How does a small protein grip a helical surface where greasy aromatic rings lie beside charged glutamates? It has to cover the rings closely without stranding the charges away from water or a partner. That is the problem posed by our target, a bacterial helix-turn-helix transcriptional regulator, and our binder is a 120-residue nanobody. All structures and binding effects here come from computation, not experiment.

Target sequence: MFFFAITELIPSHYSLSKKEFSRKEHLCWQFWELVIKHSHQHRDVAYYANSLSITPFYLSQLTKQYFNDVPKTLINRQVILKIKALLTHTTLSVNEIAIKLHFDDPSYLCRYFKRETDCSLSGYRQQYQRQ

Starting nanobody: QVQLQESGGGLVQAGGSLRLSCAASGSISTIFSMDWDRQAPGKQRELVATIIGWAKTKYADSVKGRFTISRDNAKNTVYLQMNSLKPEDTAVYYCNAKSPVGGGSWEDYWGQGTQVTVSS

A model of the two together, with the target as the first chain:
């Protein structure tokens, strides 16, 4: 139980990684950081490509190389994780979730979740709610 | 937020094989890259293999062709398959995960390490 003392020796690896990433790796890192931070509000690929000052086509090539997937799939996966967390850990209504995650309306949220998971919001909550 | 647990180390004869596992738990959906490092007694810790994102792999020259890093996203586990082991591969092997925390920075998460000993 002395991890904190040992971790003082690890900063050397931390300091090397940003300088040693290629331009492509750095862009993929920035993309992933943006998705974590903004996927609750921005689901369109153009937002991310514009934020990185690259084309959506080039972004797609990068994510295929580093993530084996297209940007839309990666973004949707993070959005679905956020929806699932709200369904299992809160009592928020579908309307409240739609507002919180910036969906235009509850019907769109329902179609989105069903399309991505093959499960309804209420069905998922009933199956996986903690109590 | 991220906990890493290595396993699969042990004693093996030169020329043998081992498979190391690193199971991640906690806030694992934010992990960008995972690495295997090693440190022999009295030597500097060195990067052995990395998987950037989920697919792009890189290796130290000393292990190319012998070691393979892979990631199983369904099990949240990263593996290091070590073939054609040599006594100089003897070290404590550490798993590392990197997750962004904003502003171009990240957090490093480390496991406790697993000993690999290769006898002649």
């Amino acid at each position: 139980m002395f991890f904190f003392a040992i971790t003082e020796l690890i900063p050397s690896h931390y300091s090397l990684s940003k300088k040693e990433f290629s331009r492509k790796e750095h862009l993929c890192w920035q993309f992933w950081e943006l998705v974590i931070k903004h996927s609750h509000q921005h689901r369109d690929v153009a937002y991310y490509a514009n934020s990185l000052s690259i084309t959506p086509f080039y972004l797609s090539q990068l994510t295929k190389q580093y993530f084996n997937d297209v940007p839309k799939t990666l973004i949707n996966r993070q959005v679905i994780l956020k929806i699932k967390a709200l369904l299992t850990h809160t009592t928020l209504s579908v309307n409240e979730i739609a507002i919180k995650l910036h969906f235009d309306d509850p019907s769109y949220l329902c179609r989105y979740f069903k399309r991505e998971t093959d499960c309804s919001l209420s069905g998922y909550r009933q199956q996986y709610q903690r109590q | 937020q991220v906990q890493l647990q290595e396993s699969g180390g042990g004693l093996v004869q030169a020329g043998g094989s081992l498979r190391l596992s690193c199971a991640a738990s906690g806030s694992i959906s934010t992990i960008f890259s995972m690495d295997w490092d090693r440190q022999a007694p009295g030597k500097q810790r060195e990067l052995v293999a990395t998987i950037i994102g989920w697919a792009k792999t890189k290796y130290a020259d000393s292990v190319k062709g012998r070691f393979t890093i892979s990631r199983d996203n369904a099990k949240n586990t990263v593996y290091l398959q070590m073939n054609s082991l040599k006594p100089e591969d003897t070290a404590v092997y550490y798993c590392n995960a990197k997750s962004p925390v904003g502003g171009g920075s990240w957090e490093d998460y480390w496991g406790q390490g697993t000993q690999v000993t290769v006898s002649s």

Numbering runs sequentially along each chain, not by an antibody scheme. Each trial alters the running best, initially this starting design, and is compared with it.

What's the verdict on F32I?

Prediction: Unfavourable, with far weaker binding. The binder's F32, in the CDR1 loop, nestles among target residues F21, C28, W29, W32 and F67. With isoleucine, no reliable complex emerges. Both side chains are hydrophobic, so greasiness alone seems insufficient here.

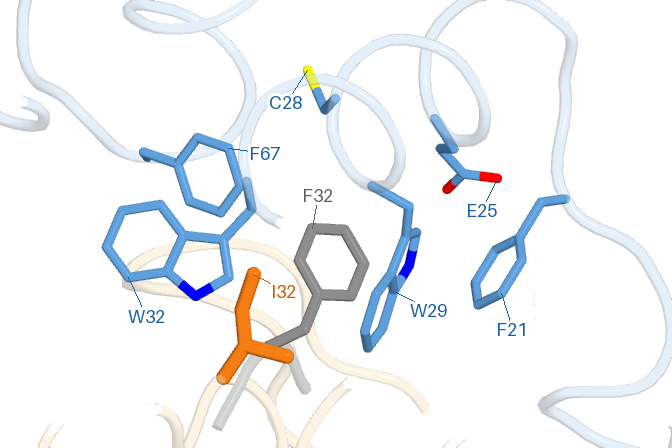
F32I, with the old side chain gray, the new one orange, and target residues including F21, W29, W32 and F67 blue. The close-ups each come from a single predicted structure, whose polar contacts are dashed; the description keeps to bonds found in a majority of the models.

Does F32P hurt binding to the target?

Prediction: Yes, binding suffers badly. The nanobody can no longer be placed with confidence. Proline removes the aromatic ring and restricts the backbone, and either effect could be responsible.

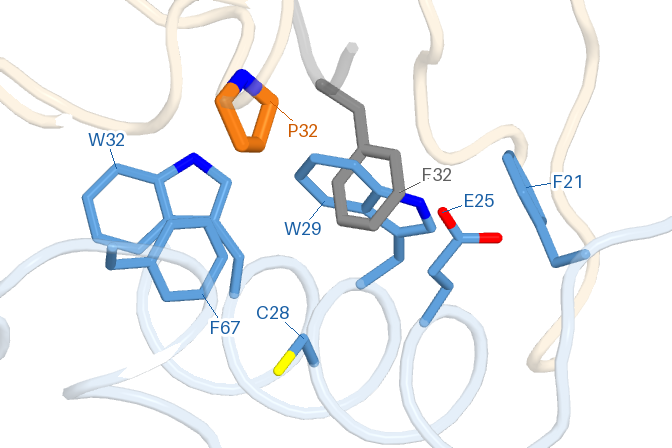
F32P beside target residues F21, W29, W32 and F67.

Tighter or looser binding after F32Y?

Prediction: Much looser. Tyrosine keeps the ring and adds only a hydroxyl, yet no dependable pose results. Perhaps the target's aromatic pocket has no room or hydrogen-bond partner for that group.

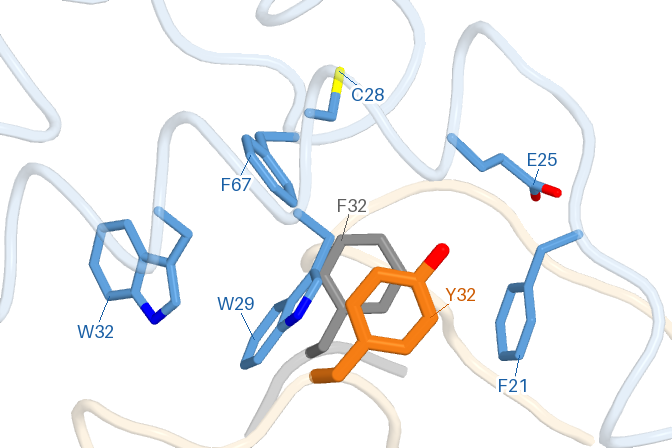
F32Y with target residues F21, C28, W29, W32 and F67.

Can G53K be regarded as beneficial for engaging the target?

Prediction: No, it is strongly detrimental. The binder's G53, in CDR2, only grazes target Y66 and F67, and lysine leaves the binding mode uncertain. Glycine may matter for its small size or for the backbone angles it allows.

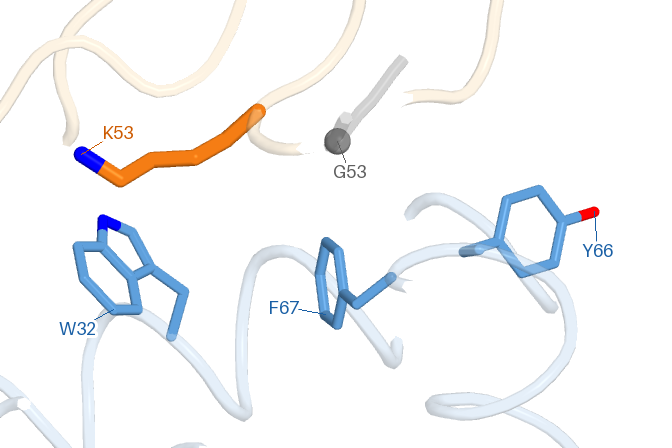
G53K near target residues W32, Y66 and F67.

Does binding go down after I52P?

Prediction: Yes, it goes down sharply. The binder's I52, also in CDR2, rests against target E25 and Y66. Proline gives no convincing complex, possibly because it both sacrifices that packing and distorts the backbone.

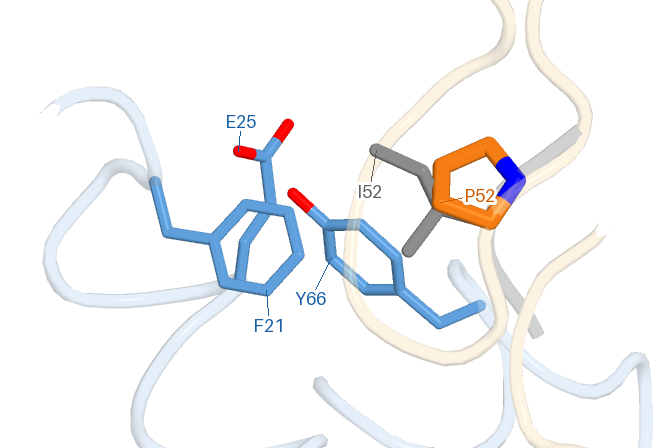
I52P laid onto the earlier pose, with target F21, E25 and Y66.

What's the verdict on I52T?

Prediction: Unfavourable, with far weaker binding. Threonine branches as isoleucine does, but is smaller and polar, and again no pose is trustworthy. Taken with proline, this suggests that target Y66 needs a substantial nonpolar neighbour.

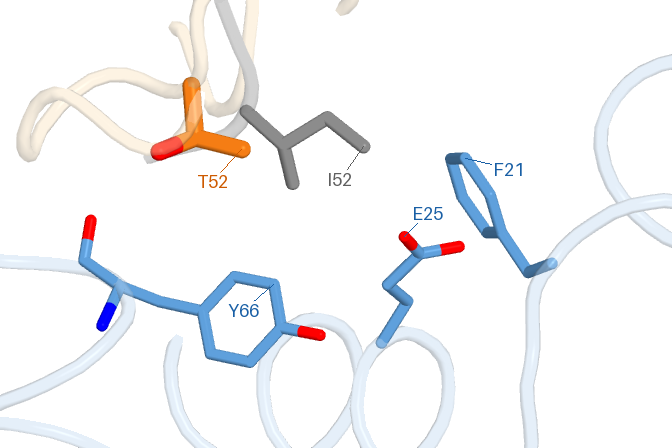
I52T laid onto the earlier pose, with target F21, E25 and Y66.

Tell me, does I31V/F32R/G102R hurt binding?

Prediction: Yes, severely. In the running best, the binder's I31 brushes target W32, F32 fills the aromatic pocket, and G102 in CDR3 makes a backbone hydrogen bond to target E33. The variant has no reliable placement. A charge in the pocket is a plausible cause, but the three changes cannot be separated.

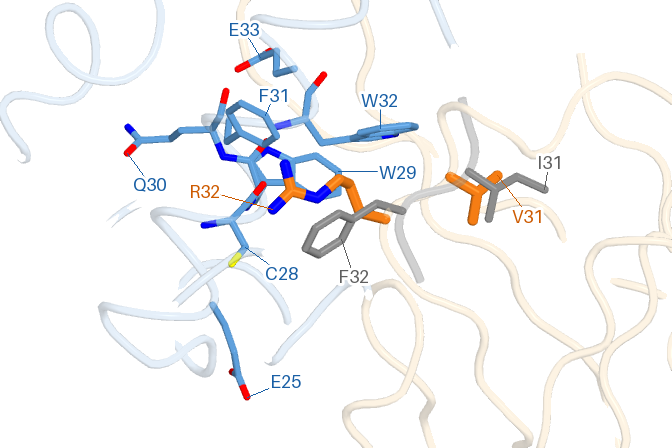
F32R and I31V laid onto the earlier pose, with target C28, W29, W32 and E33.

Tighter or looser after K98R?

Prediction: Neither, really. The binder's K98, in CDR3, lightly touches target S17 and W29, whereas arginine lies against target F21. The charge is preserved and the new contact brings no clear gain, so the starting design remains the running best.

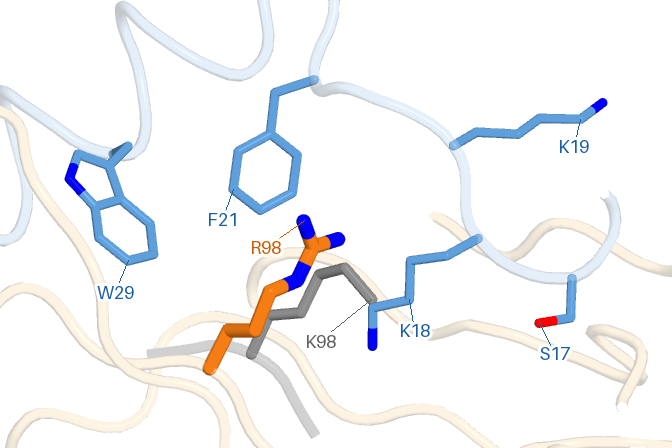
K98R with target residues S17, F21 and W29.

Can G53F be considered beneficial?

Prediction: No, it is highly detrimental. A ring might seem suited to target Y66 and F67, which the glycine hardly reaches, but no credible complex appears. As with lysine, the loop may not accommodate the side chain.

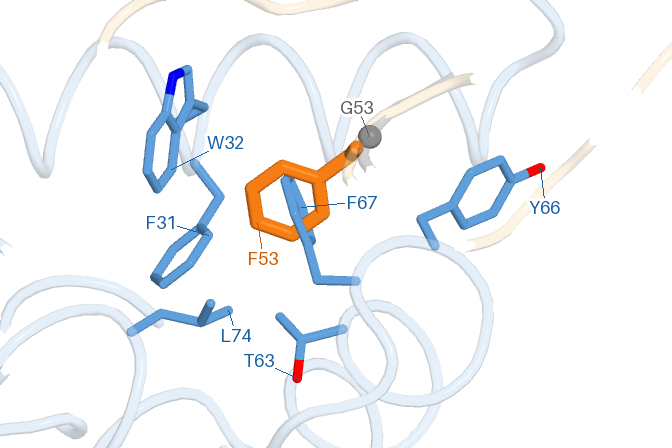
G53F laid onto the earlier pose, near target W32, Y66, F67 and L74.

Does binding go down after K58R/G103S/G104H?

Prediction: Yes, it goes down. Arginine at binder position 58, in CDR2, keeps the salt bridge to target E25. In CDR3, S103 loses the glycine's backbone hydrogen bond to target E33, and H104 only skims target H26 and Q30. The pose shifts, and the binder's T30 loses its backbone hydrogen bond to target W32. Those losses may explain the decline, though no single change can be blamed.

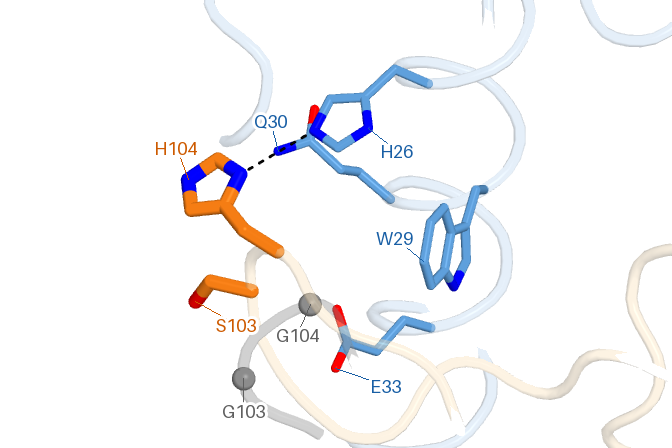
G103S and G104H with target H26, W29, Q30 and E33.

What's the verdict on G53E?

Prediction: Unfavourable, with much weaker binding. The glycine's light contact with target Y66 and F67 gives way to an unresolved pose. Positive, aromatic and negative replacements all fare alike, which points to space or backbone shape more than charge.

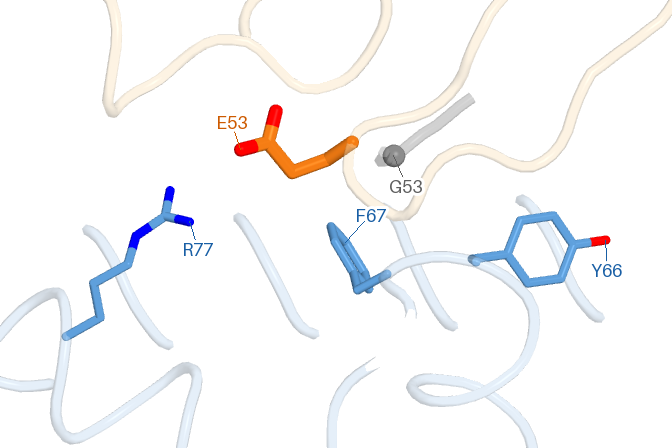
G53E laid onto the earlier pose, near target Y66, F67 and R77.

Does S29L/S105V/D108Y hurt binding?

Prediction: Yes, binding suffers greatly. The binder's S29, in CDR1, makes a backbone hydrogen bond to target Q78. In CDR3, S105 grazes target W29 and E33, and D108 grazes target Y14. With all three larger and more hydrophobic, no firm pose remains, and these modest contacts do not explain why.

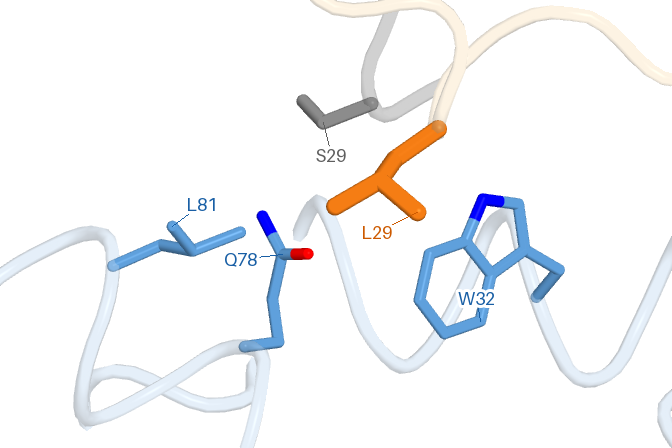
S29L with target residues W32, Q78 and L81.

Tighter or looser after F32Y/W54F/D108E?

Prediction: Far looser. The binder's W54, in CDR2, lies against target W32, F67, L74 and R77, and its backbone hydrogen-bonds to that of target Y66. Binder D108 is peripheral. The variant cannot be placed reliably, but F32Y alone has that effect, so we learn little about the other two changes.

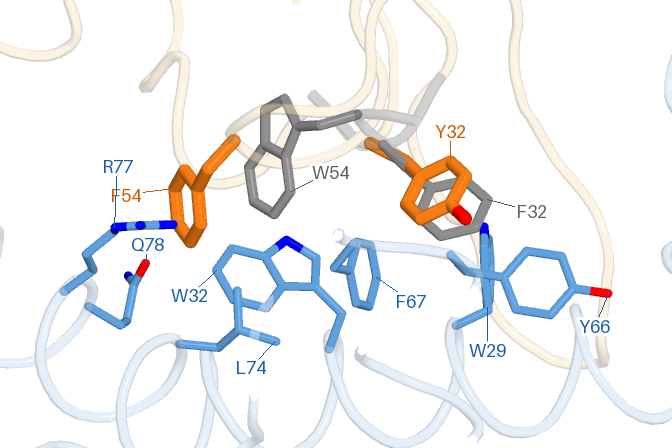
F32Y and W54F with target W29, W32, Y66, F67, L74 and R77.

Can I28T/S105G/E107Y be regarded as beneficial?

Prediction: Yes, it is beneficial. Binder positions 28, in CDR1, and 107, in CDR3, have no steady target contact before or after, while position 105 still only brushes target W29 and E33. The pose shifts, perhaps through altered loop shape, but the contacts do not explain the gain. All three changes are carried into the new running best.

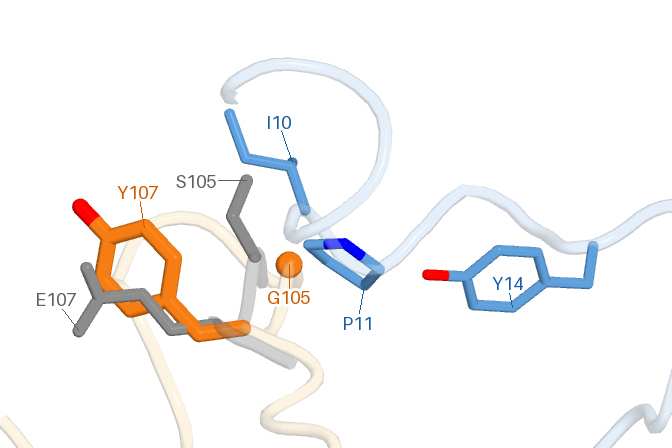
E107Y and S105G with target residues I10, P11 and Y14.

Does binding go down after I31Y/D35E/W106E?

Prediction: Yes, steeply. In the running best, the binder's I31 grazes target W32, D35 in CDR1 forms a salt bridge with target K19, and W106 in CDR3 leans on target F21 and W29. The variant yields no dependable complex. Added bulk, a longer acid or a charge beside the rings could each contribute.

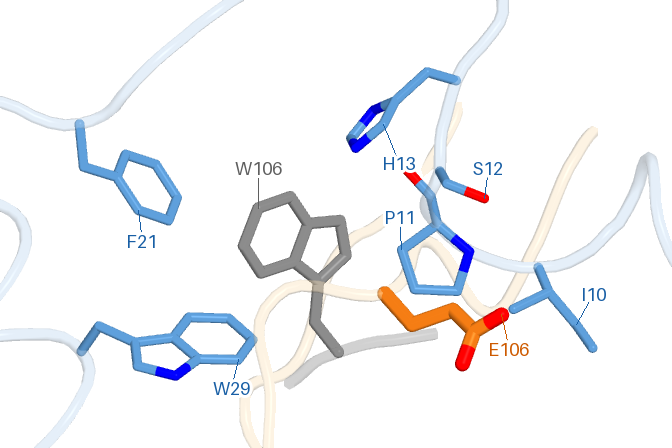
W106E laid onto the earlier pose, with target H13, F21 and W29.

What's the verdict on W106P?

Prediction: Favourable, as binding improves. Proline keeps the contact with target W29 but gives up target F21, and the pose shifts. The binder's I31 gains a backbone hydrogen bond to target W32, and its V101 settles against target I36 and K37. In exchange, binder W54 leaves target W32, and binder G102 and G103 lose their hydrogen bonds to target E33. Proline may hold CDR3 in a shape that fits better overall. This variant becomes the running best.

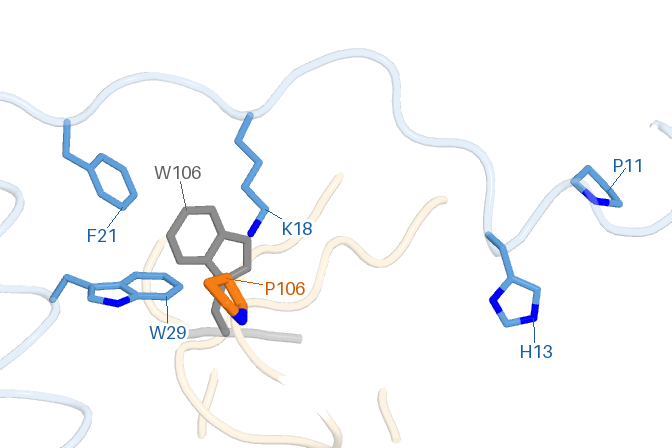
W106P with target residues K18, F21 and W29.

Does A55G hurt binding to the target?

Prediction: Yes, badly. The binder's A55, in CDR2, touches target N68 and shares a backbone-to-backbone hydrogen bond with target Y66. Glycine could make that bond too, yet no secure pose emerges. The methyl group may supply both packing and restraint on the loop.

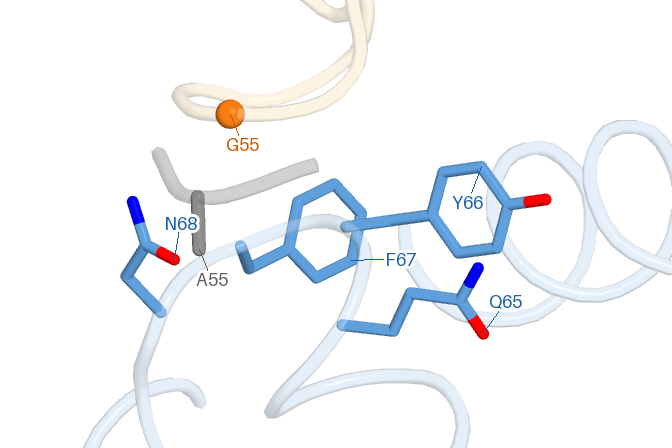
A55G with target residues Q65, Y66, F67 and N68.

Tighter or looser after F32L/V101T/P106L?

Prediction: Much looser. These changes remove the binder's ring from the aromatic pocket, put a hydroxyl where valine meets target I36 and K37, and replace the proline on target W29. The binding mode becomes uncertain. Earlier trials make F32L a suspect, but it is not isolated here.

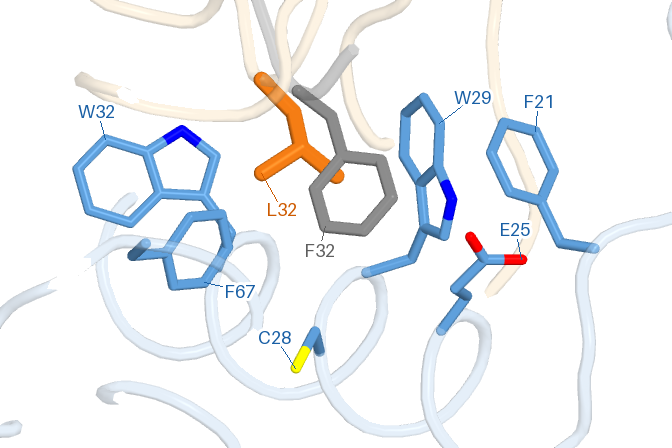
F32L with target residues F21, C28, W29, W32 and F67.

The best design overall therefore carries I28T/S105G/W106P/E107Y. It is predicted to bind far better than the start, although confidence in its modelled interface is only moderate.

Final nanobody: QVQLQESGGGLVQAGGSLRLSCAASGSTSTIFSMDWDRQAPGKQRELVATIIGWAKTKYADSVKGRFTISRDNAKNTVYLQMNSLKPEDTAVYYCNAKSPVGGGGPYDYWGQGTQVTVSS

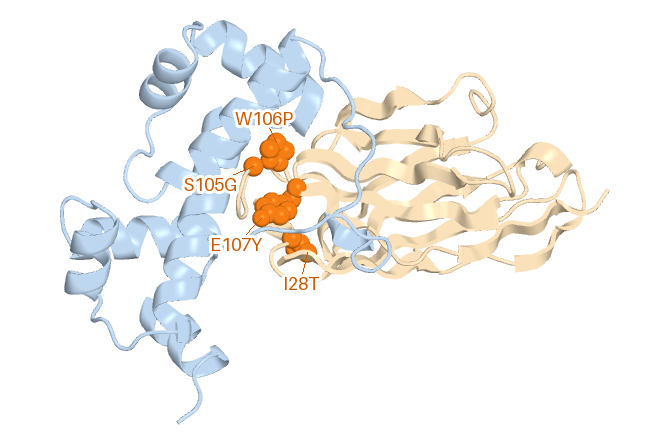
The final complex, with the target pale blue, the binder pale orange, and side chains that differ from the start as orange spheres.

So what does this target want from a binder? The predictions favour phenylalanine at binder position 32, seated in the target's aromatic pocket. They favour a CDR2 with nonpolar I52, glycine at 53 and alanine at 55, where the backbones of W54 and A55 bond to target Y66 and a positive side chain at 58 meets target E25. The backbones of binder T30 and I31 hold target W32, while compact, nonpolar P100, V101 and P106 in CDR3 cover the target helix from W29 to K37.

They argue against replacing the binder's F32, even with tyrosine, and against bulk at 53, proline or threonine at 52, and glycine at 55. The predicted gains come from changes at or beyond the rim of the interface, mostly in CDR3, with the central residues kept.